Client: The target is Proteasome assembly chaperone 3: MTDKLVDEILSLNDELFHLSILKYTNGYLVSVSEGKEPTLGSISLSLKQSNLVNTTIITPSLFSPMVPQLVSELASESSNGIGISSVYLTKDLKPDTVISIIETIKSHLKKL

The starting nanobody is: EVQLVESGGGLVQAGGSLRLSCVASGITIGGSPMAWYRQPPGNERDWVATIFQEELTYADSVKGRFTVSRDNAKNTLYLQMNSLEPEDTATYYCWDYFEVIWGQGTLVTVSS

Predicted structure:
């Protein structure tokens, strides 16, 4: 099961995030939540067909859609299929924290 | 191979202006979130500006003086730097959030 699932707490810049990744045969579902608890937030859907990735924001957030869109697109690209993201934030993230989250997700997706 | 190549740095007197370019190859930068960072001599890398779709955000220290923009036809990210101060002396890097890559950097030196 560990080859198909990521479930961990990240400590980044003195803040905690819950990261979940579920692998499907045709995609990934990636959840990032501020805090220790998995919480649904802004949801984006990305689909890669051939060399094109199309993204739809399903549930807009009070904050920038950049993180949910990045996460779903990375998931879609990595699986050559469907990427779904849920990103729960109570504030906009510092740019360096965004970099760290994305690097962590990309590293996990390479292993899966 | 995906590459980001910065150019346009140099020596300029305080109060002057420079325009930096970051040319991308191996990807189309159209909708990808991108940023400018800078590393002053002997210091850590600092965030300068981010472009995501039509959203432009800036560090407080450069707000009103720097403008980030993108020319999709030339696959190029720009940083227009006006009213330069000696504190702006740094190596400037462009960053692509989706590809998770840095350019090689271009040095800006602002003399008194």
């Amino acid at each position: 099961m560990t080859d198909k699932l990521v479930d961990e707490i990240l400590s980044l810049n003195d803040e905690l995030f819950h990261l979940s990744i579920l692998k499907y045969t045709n995609g990934y579902l990636v959840s990032v939540s501020e805090g220790k608890e998995p919480t649904l937030g802004s949801i984006s859907l990305s689909l890669k067909q051939s060399n094109l990735v199309n993204t739809t924001i399903i549930t807009p957030s009070l904050f920038s859609p950049m993180v949910p869109q990045l996460v779903s697109e990375l998931a879609s690209e990595s699986s050559n299929g469907i990427g779904i993201s849920s990103v729960y934030l109570t504030k906009d993230l510092k740019p360096d924290t965004v970099i760290s989250i994305i690097e962590t997700i990309k590293s996990h997706l390479k292993k899966l | 191979e995906v590459q980001l190549v910065e150019s346009g740095g140099g020596l300029v007197q305080a109060g002057g202006s420079l325009r930096l370019s970051c040319v991308a190859s191996g990807i189309t930068i159209g909708g990808s979130p991108m940023a400018w960072y800078r590393q002053p001599p002997g210091n850590e890398r600092d965030w300068v500006a981010t472009i995501f779709q039509e959203e432009l955000t800036y560090a407080d220290s450069v707000k009103g003086r720097f403008t980030v923009s993108r020319d999709n036809a030339k696959n190029t990210l720009y940083l227009q730097m006006n009213s330069l101060e000696p504190e702006d002396t740094a190596t400037y890097y462009c960053w692509d959030y989706f590809e998770v890559i840095w350019g090689q950097g271009t040095l800006v030196t602002v003399s008194s």

Consultant: All structures and effects on binding here are computational predictions, not measurements.

Client: Numbering each chain sequentially, the first design has G30D, P33A and V100L. In the binder's CDR1, Gly30 makes no steady contact and Pro33 rests on target Met66 and Leu70. In CDR3, Val100 meets target Glu103 and Lys106. What happens?

Consultant: Predicted affinity is much higher, and this becomes the current lead. Leu100 keeps valine's partners and also reaches target Ile102, Ala33 keeps proline's, and Asp30 has no steady partner. The longer leucine may bury more hydrophobic surface, but the mutations come together, so none gets sole credit.

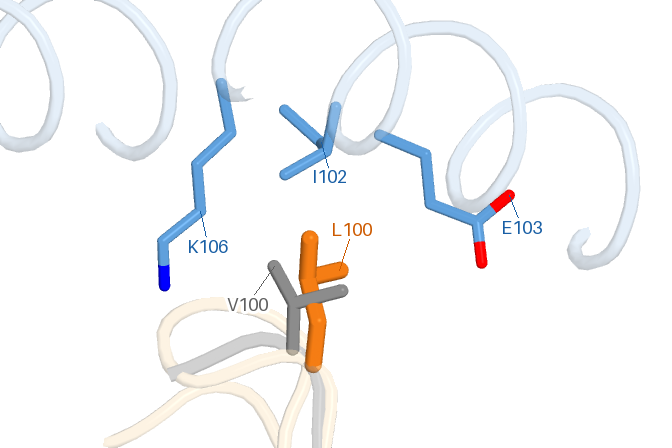
V100L beside target Ile102, Glu103 and Lys106, with the old side chain gray, the new one orange and target residues blue. Dashes in these pictures mark polar contacts in a single prediction; the discussion ignores those that don't recur across predictions.

Client: What about A33L, where the binder's alanine touches target Met66 and Leu70?

Consultant: That is a large predicted loss, so alanine stays. The binder can no longer be placed reliably on the target. Although both neighbours are hydrophobic, the space probably suits a compact residue such as alanine or proline and is too tight for leucine.

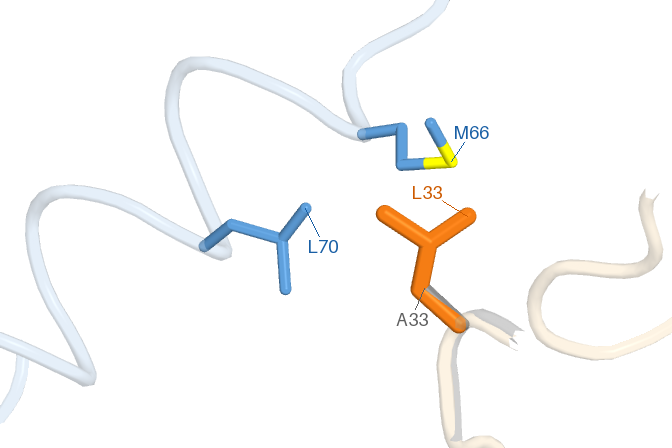
A33L laid onto the earlier design's pose, near target Met66 and Leu70.

Client: F98L changes a CDR3 ring that contacts target Leu70, Glu73, Leu74 and Glu77. The residue's backbone also hydrogen-bonds to target Lys106.

Consultant: This is expected to be a stronger binder, and it becomes the current lead. Of those partners, Leu98 retains only Glu73 and Leu74, so the contacts alone don't explain the gain. Leucine may simply fit more comfortably against this helix.

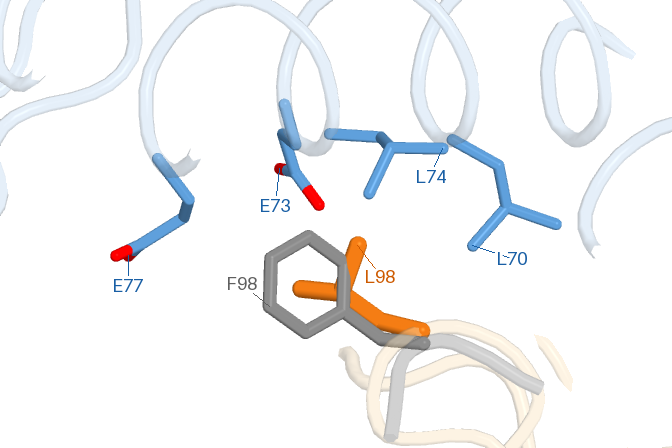
F98L with target Leu70, Glu73, Leu74 and Glu77.

Client: How does L100Y fare? The binder's leucine lies against target Ile102, Glu103 and Lys106.

Consultant: Predicted affinity is much lower, and Leu100 is kept. Tyrosine touches target Ile99, Glu103 and Lys106 and hydrogen-bonds to Glu103, but loses Ile102. The new polar bond apparently cannot replace a well-fitted aliphatic side chain.

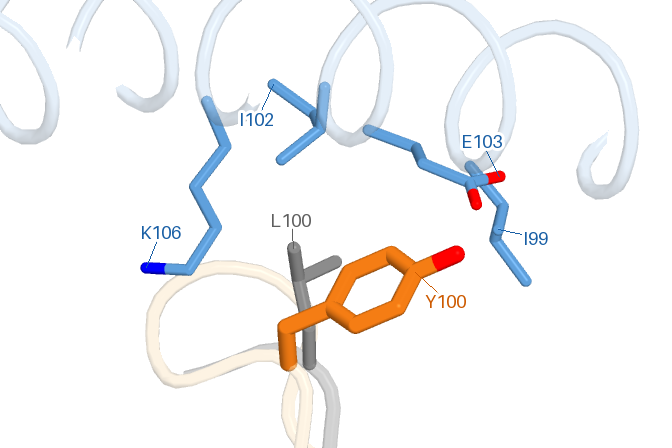
L100Y with target Ile99, Ile102, Glu103 and Lys106.

Client: Y97L replaces a CDR3 tyrosine nestled among target Met66, Leu70, Val98 and Ile99.

Consultant: The result is a predicted loss, so the current lead stands. Leu97 reaches only Ile99, although binder Glu99 gains a backbone hydrogen bond to target Lys106. Tyrosine's long ring seems to bridge two target helices in a way leucine cannot.

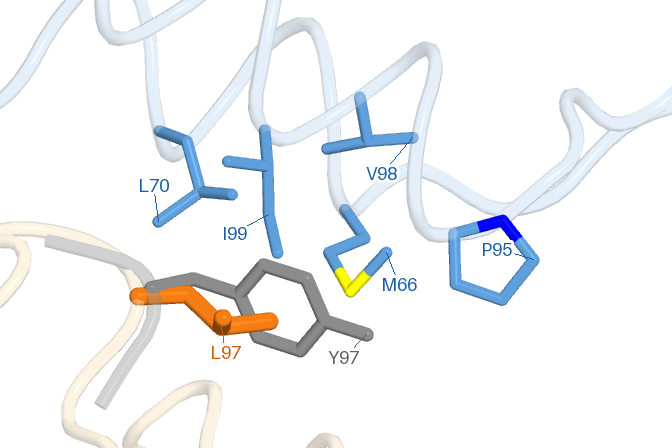
Y97L among target Met66, Leu70, Pro95, Val98 and Ile99.

Client: And F52T? That CDR2 phenylalanine covers target Pro65, Met66 and Gln69.

Consultant: It is expected to be a weaker binder, and Phe52 stays. Threonine holds only Met66. Elsewhere, binder Gly31 and Gln53 gain backbone hydrogen bonds to target Gln69, and Gln53 bonds to the backbone of target Thr55. However, binder Ala33 loses target Met66, and binder Tyr37 loses both its hydrogen bond to target Asp96 and its contact with Ile99. Removing the ring probably shifts how the whole nanobody sits.

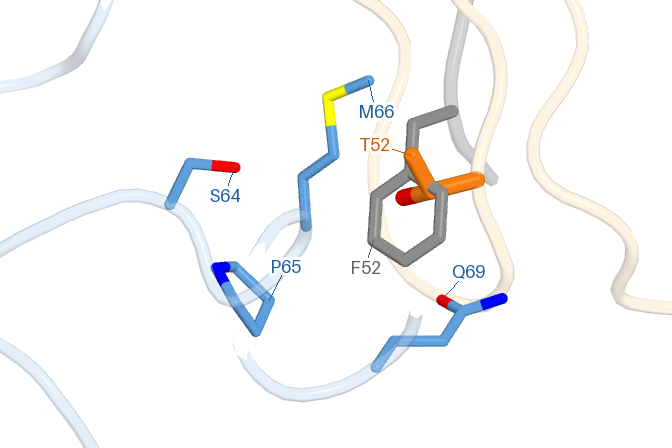
F52T beside target Ser64, Pro65, Met66 and Gln69.

Client: Take F52Y, L98N and E99D together. Binder Phe52 contacts target Pro65, Met66 and Gln69, Leu98 meets target Glu73 and Leu74, and Glu99 in CDR3 only grazes target Lys106.

Consultant: They bring a large predicted loss, and none is kept. No dependable binding arrangement emerges. Asparagine may give up useful hydrophobic contact, or tyrosine's hydroxyl may crowd its site, but the effects can't be separated.

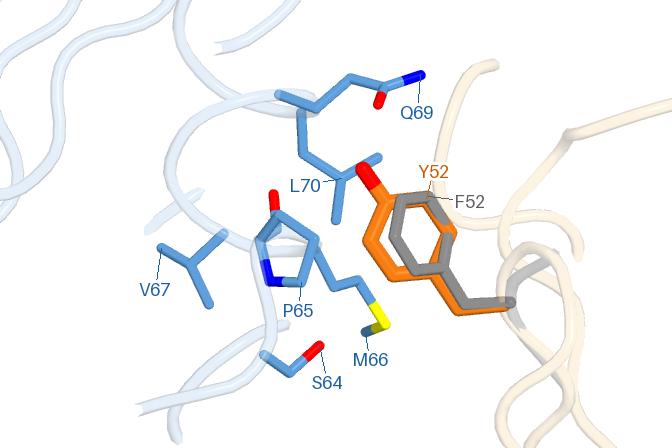
F52Y laid onto the earlier design's pose, near target Pro65, Met66, Gln69 and Leu70.

Client: What of E55L, Y97F and L98F? Glu55 in CDR2 touches and hydrogen-bonds to target Ser64. Binder Tyr97 spans target Met66, Leu70, Val98 and Ile99, and Leu98 meets target Glu73 and Leu74.

Consultant: Predicted affinity is far lower, leaving the current lead unchanged. The binder's placement becomes uncertain. Leu55 cannot make a side-chain hydrogen bond, Phe97 lacks the hydroxyl, and Phe98 reverses an earlier gain, so any of them could contribute.

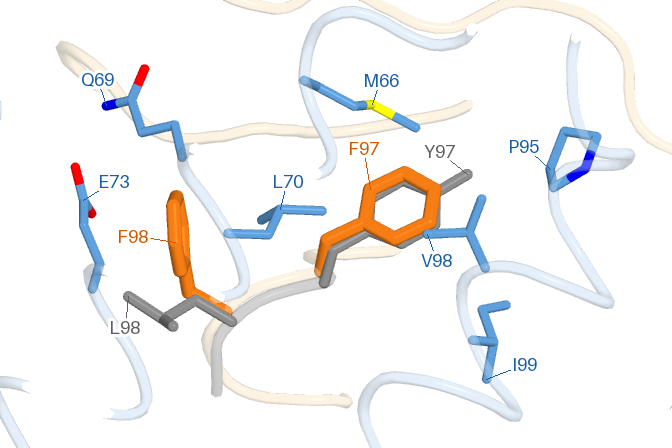
Y97F and L98F near target Met66, Leu70, Glu73, Val98 and Ile99.

Client: Suppose only that Ser64-bonding glutamate of the binder changes, with E55N.

Consultant: Predicted affinity is lower, so Glu55 remains. Asparagine loses target Ser64 and just brushes Pro65. It can form hydrogen bonds, but it is shorter and uncharged, which suggests that glutamate's reach or its carboxylate matters at this target loop.

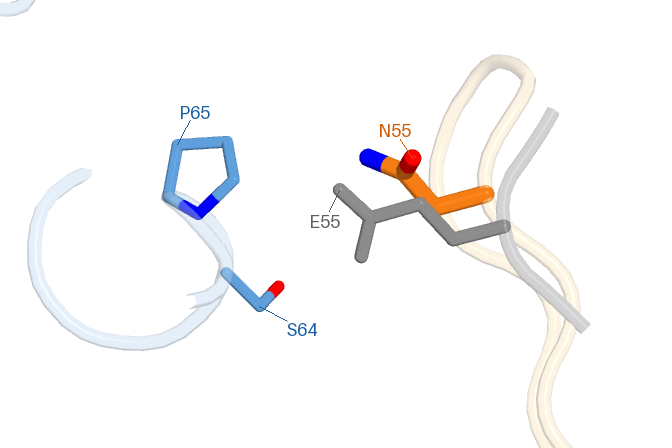
E55N next to target Ser64 and Pro65.

Client: L100N alters the binder leucine that rests on target Ile102, Glu103 and Lys106. How does it compare?

Consultant: A much weaker binder is expected, and the mutation is dropped. Asn100 keeps only Glu103, while binder Glu99 picks up a backbone hydrogen bond to target Lys106. Asparagine is close to leucine in size but polar, so this site probably favors hydrocarbon against Ile102 and the stems of the charged side chains.

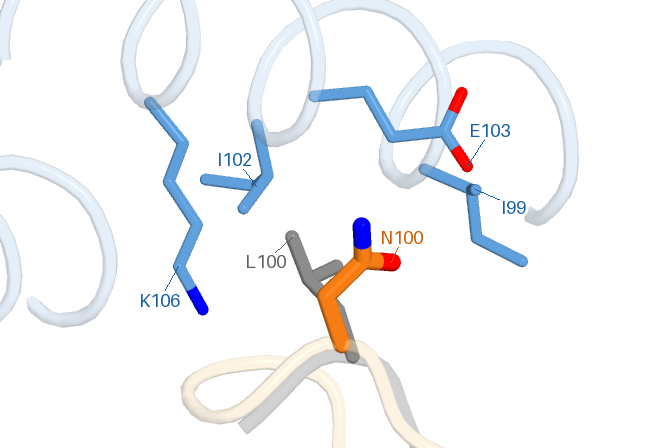
L100N with target Ile99, Ile102, Glu103 and Lys106.

Client: Another design combines F52L, E55Q and L98I. On the target, the binder's Phe52 covers Pro65, Met66 and Gln69, its Glu55 bonds to Ser64, and its Leu98 touches Glu73 and Leu74.

Consultant: The predicted loss is large, and the current lead holds. The modelled complex is too uncertain to read contacts from. Each swap is chemically mild, but losing a ring, removing a charge and moving a branch point may together spoil the fit.

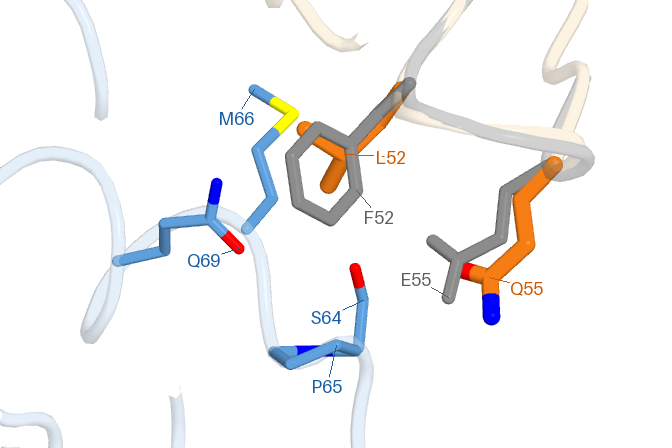
F52L and E55Q laid onto the earlier design's pose, near target Ser64, Pro65, Met66 and Gln69.

Client: How about F52L, Y97W and L100G? Binder Phe52 sits on target Pro65, Met66 and Gln69, Tyr97 on target Met66, Leu70, Val98 and Ile99, and Leu100 on target Ile102, Glu103 and Lys106.

Consultant: This is expected to be a far weaker binder and is set aside. It settles into no reliable position. Tryptophan may be too bulky, while the other mutations remove hydrophobic surface and glycine may loosen CDR3. No single cause is isolated.

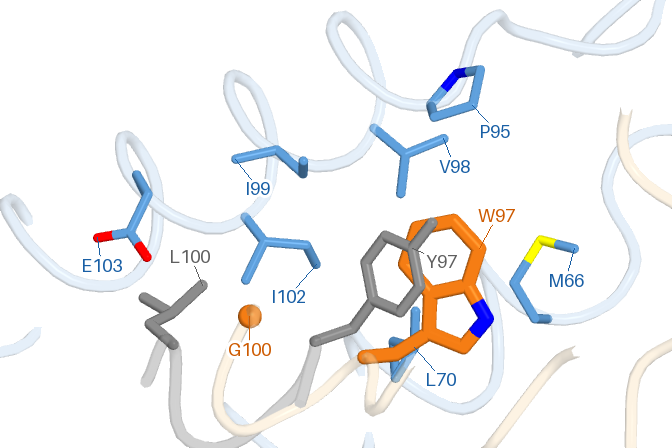
Y97W and L100G near target Met66, Leu70, Val98, Ile99, Ile102 and Glu103.

Client: What does L98V do, given that the binder's leucine touches target Glu73 and Leu74?

Consultant: It causes a large predicted loss, so Leu98 stays. Valine only skims target Leu70, Glu73 and Lys106, and binder Glu55 no longer nestles against target Ser64. Valine is probably too short to reach Leu74, which both phenylalanine and leucine contact.

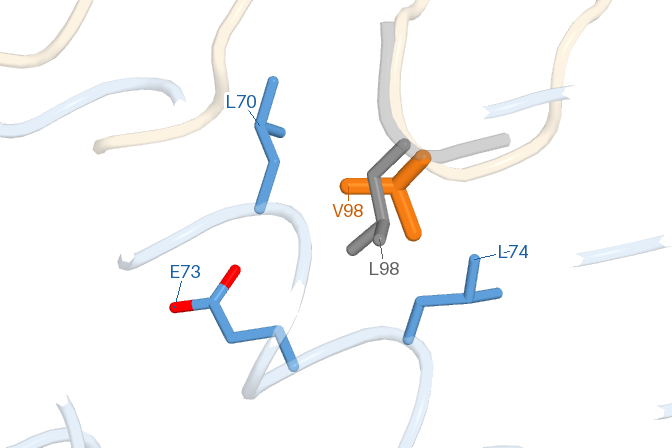
L98V beside target Leu70, Glu73 and Leu74.

Client: Q53R changes a CDR2 glutamine that hydrogen-bonds to target Gln69.

Consultant: Predicted affinity is higher, making this the current lead. Arg53 hydrogen-bonds to the same Gln69, so the contacts offer no clear explanation. Arginine's length and multiple donor groups might allow better bond geometry.

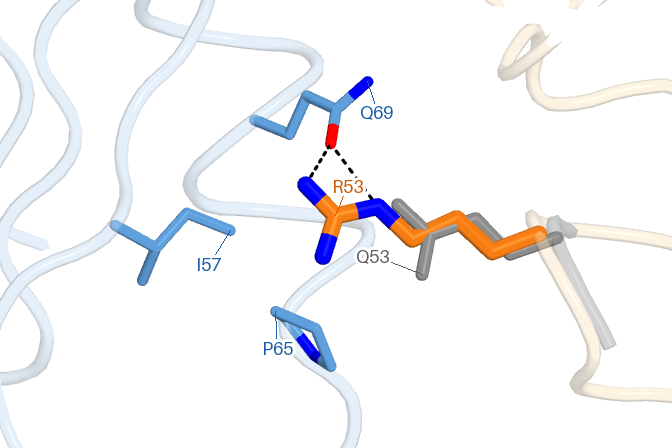
Q53R with target Ile57, Pro65 and Gln69.

Client: Now consider F52N, E55V and E99D. Binder Phe52 lies over target Pro65, Met66 and Gln69, Glu55 bonds to target Ser64, and Glu99 has only a glancing contact with target Lys106.

Consultant: Predicted affinity is much lower, and none is carried forward. No trustworthy complex is modelled. Single mutations at binder positions 52 and 55 already give predicted losses, so both are plausible causes, while the part played by E99D is unknown.

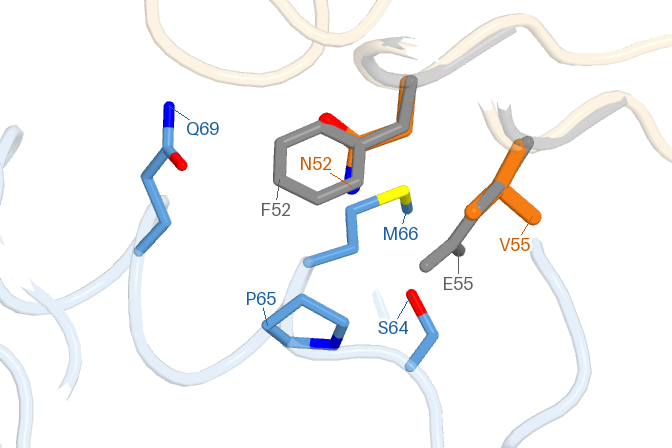
F52N and E55V laid onto the earlier design's pose, near target Ser64, Pro65, Met66 and Gln69.

Client: And E55R, at the binder glutamate that touches and hydrogen-bonds to target Ser64?

Consultant: A large predicted loss follows, and glutamate is retained. Arginine leans on target Pro65 but gives up Ser64. Together with E55N, this suggests that a well-placed hydrogen-bond acceptor matters here, a role arginine's side chain cannot fill.

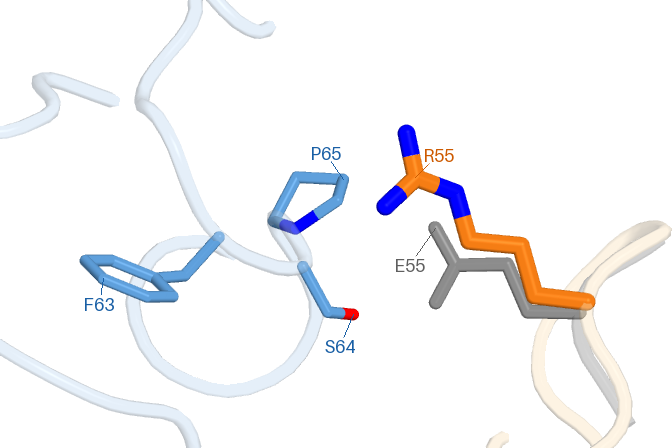
E55R beside target Phe63, Ser64 and Pro65.

Client: Which design is best overall?

Consultant: The one carrying G30D, P33A, Q53R, F98L and V100L. Its modelled interface is confident, and its predicted affinity is much higher than the starting nanobody's.

Its sequence is: EVQLVESGGGLVQAGGSLRLSCVASGITIDGSAMAWYRQPPGNERDWVATIFREELTYADSVKGRFTVSRDNAKNTLYLQMNSLEPEDTATYYCWDYLELIWGQGTLVTVSS

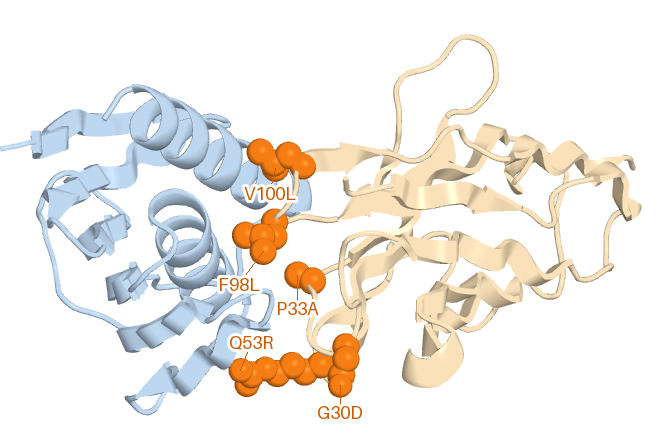
The whole final complex, with the target pale blue, the binder pale orange and side chains that differ from the start as orange spheres.

Client: So what does this target want from a binder?

Consultant: The predictions favor closely fitted hydrophobic side chains across its helices. In CDR3, that means Tyr97 spanning target Met66, Leu70, Val98 and Ile99, Leu98 against target Glu73 and Leu74, and Leu100 reaching target Ile102. Around target Met66, they favor the binder's aromatic Phe52 and compact Ala33. Binder Tyr37, Trp47 and Trp95 also meet the patch formed by target Pro95, Asp96 and Ile99, though no mutation tests them.

Among the binder's polar contacts, the predictions prefer Glu55 for target Ser64 and Arg53 for target Gln69. They disfavor bulk at binder position 33, smaller nonaromatic residues at 52 or 97, valine at 98, tyrosine or asparagine at 100, and asparagine or arginine at 55. In these models, hydrogen bonds gained at the cost of hydrophobic contact do not make up for it.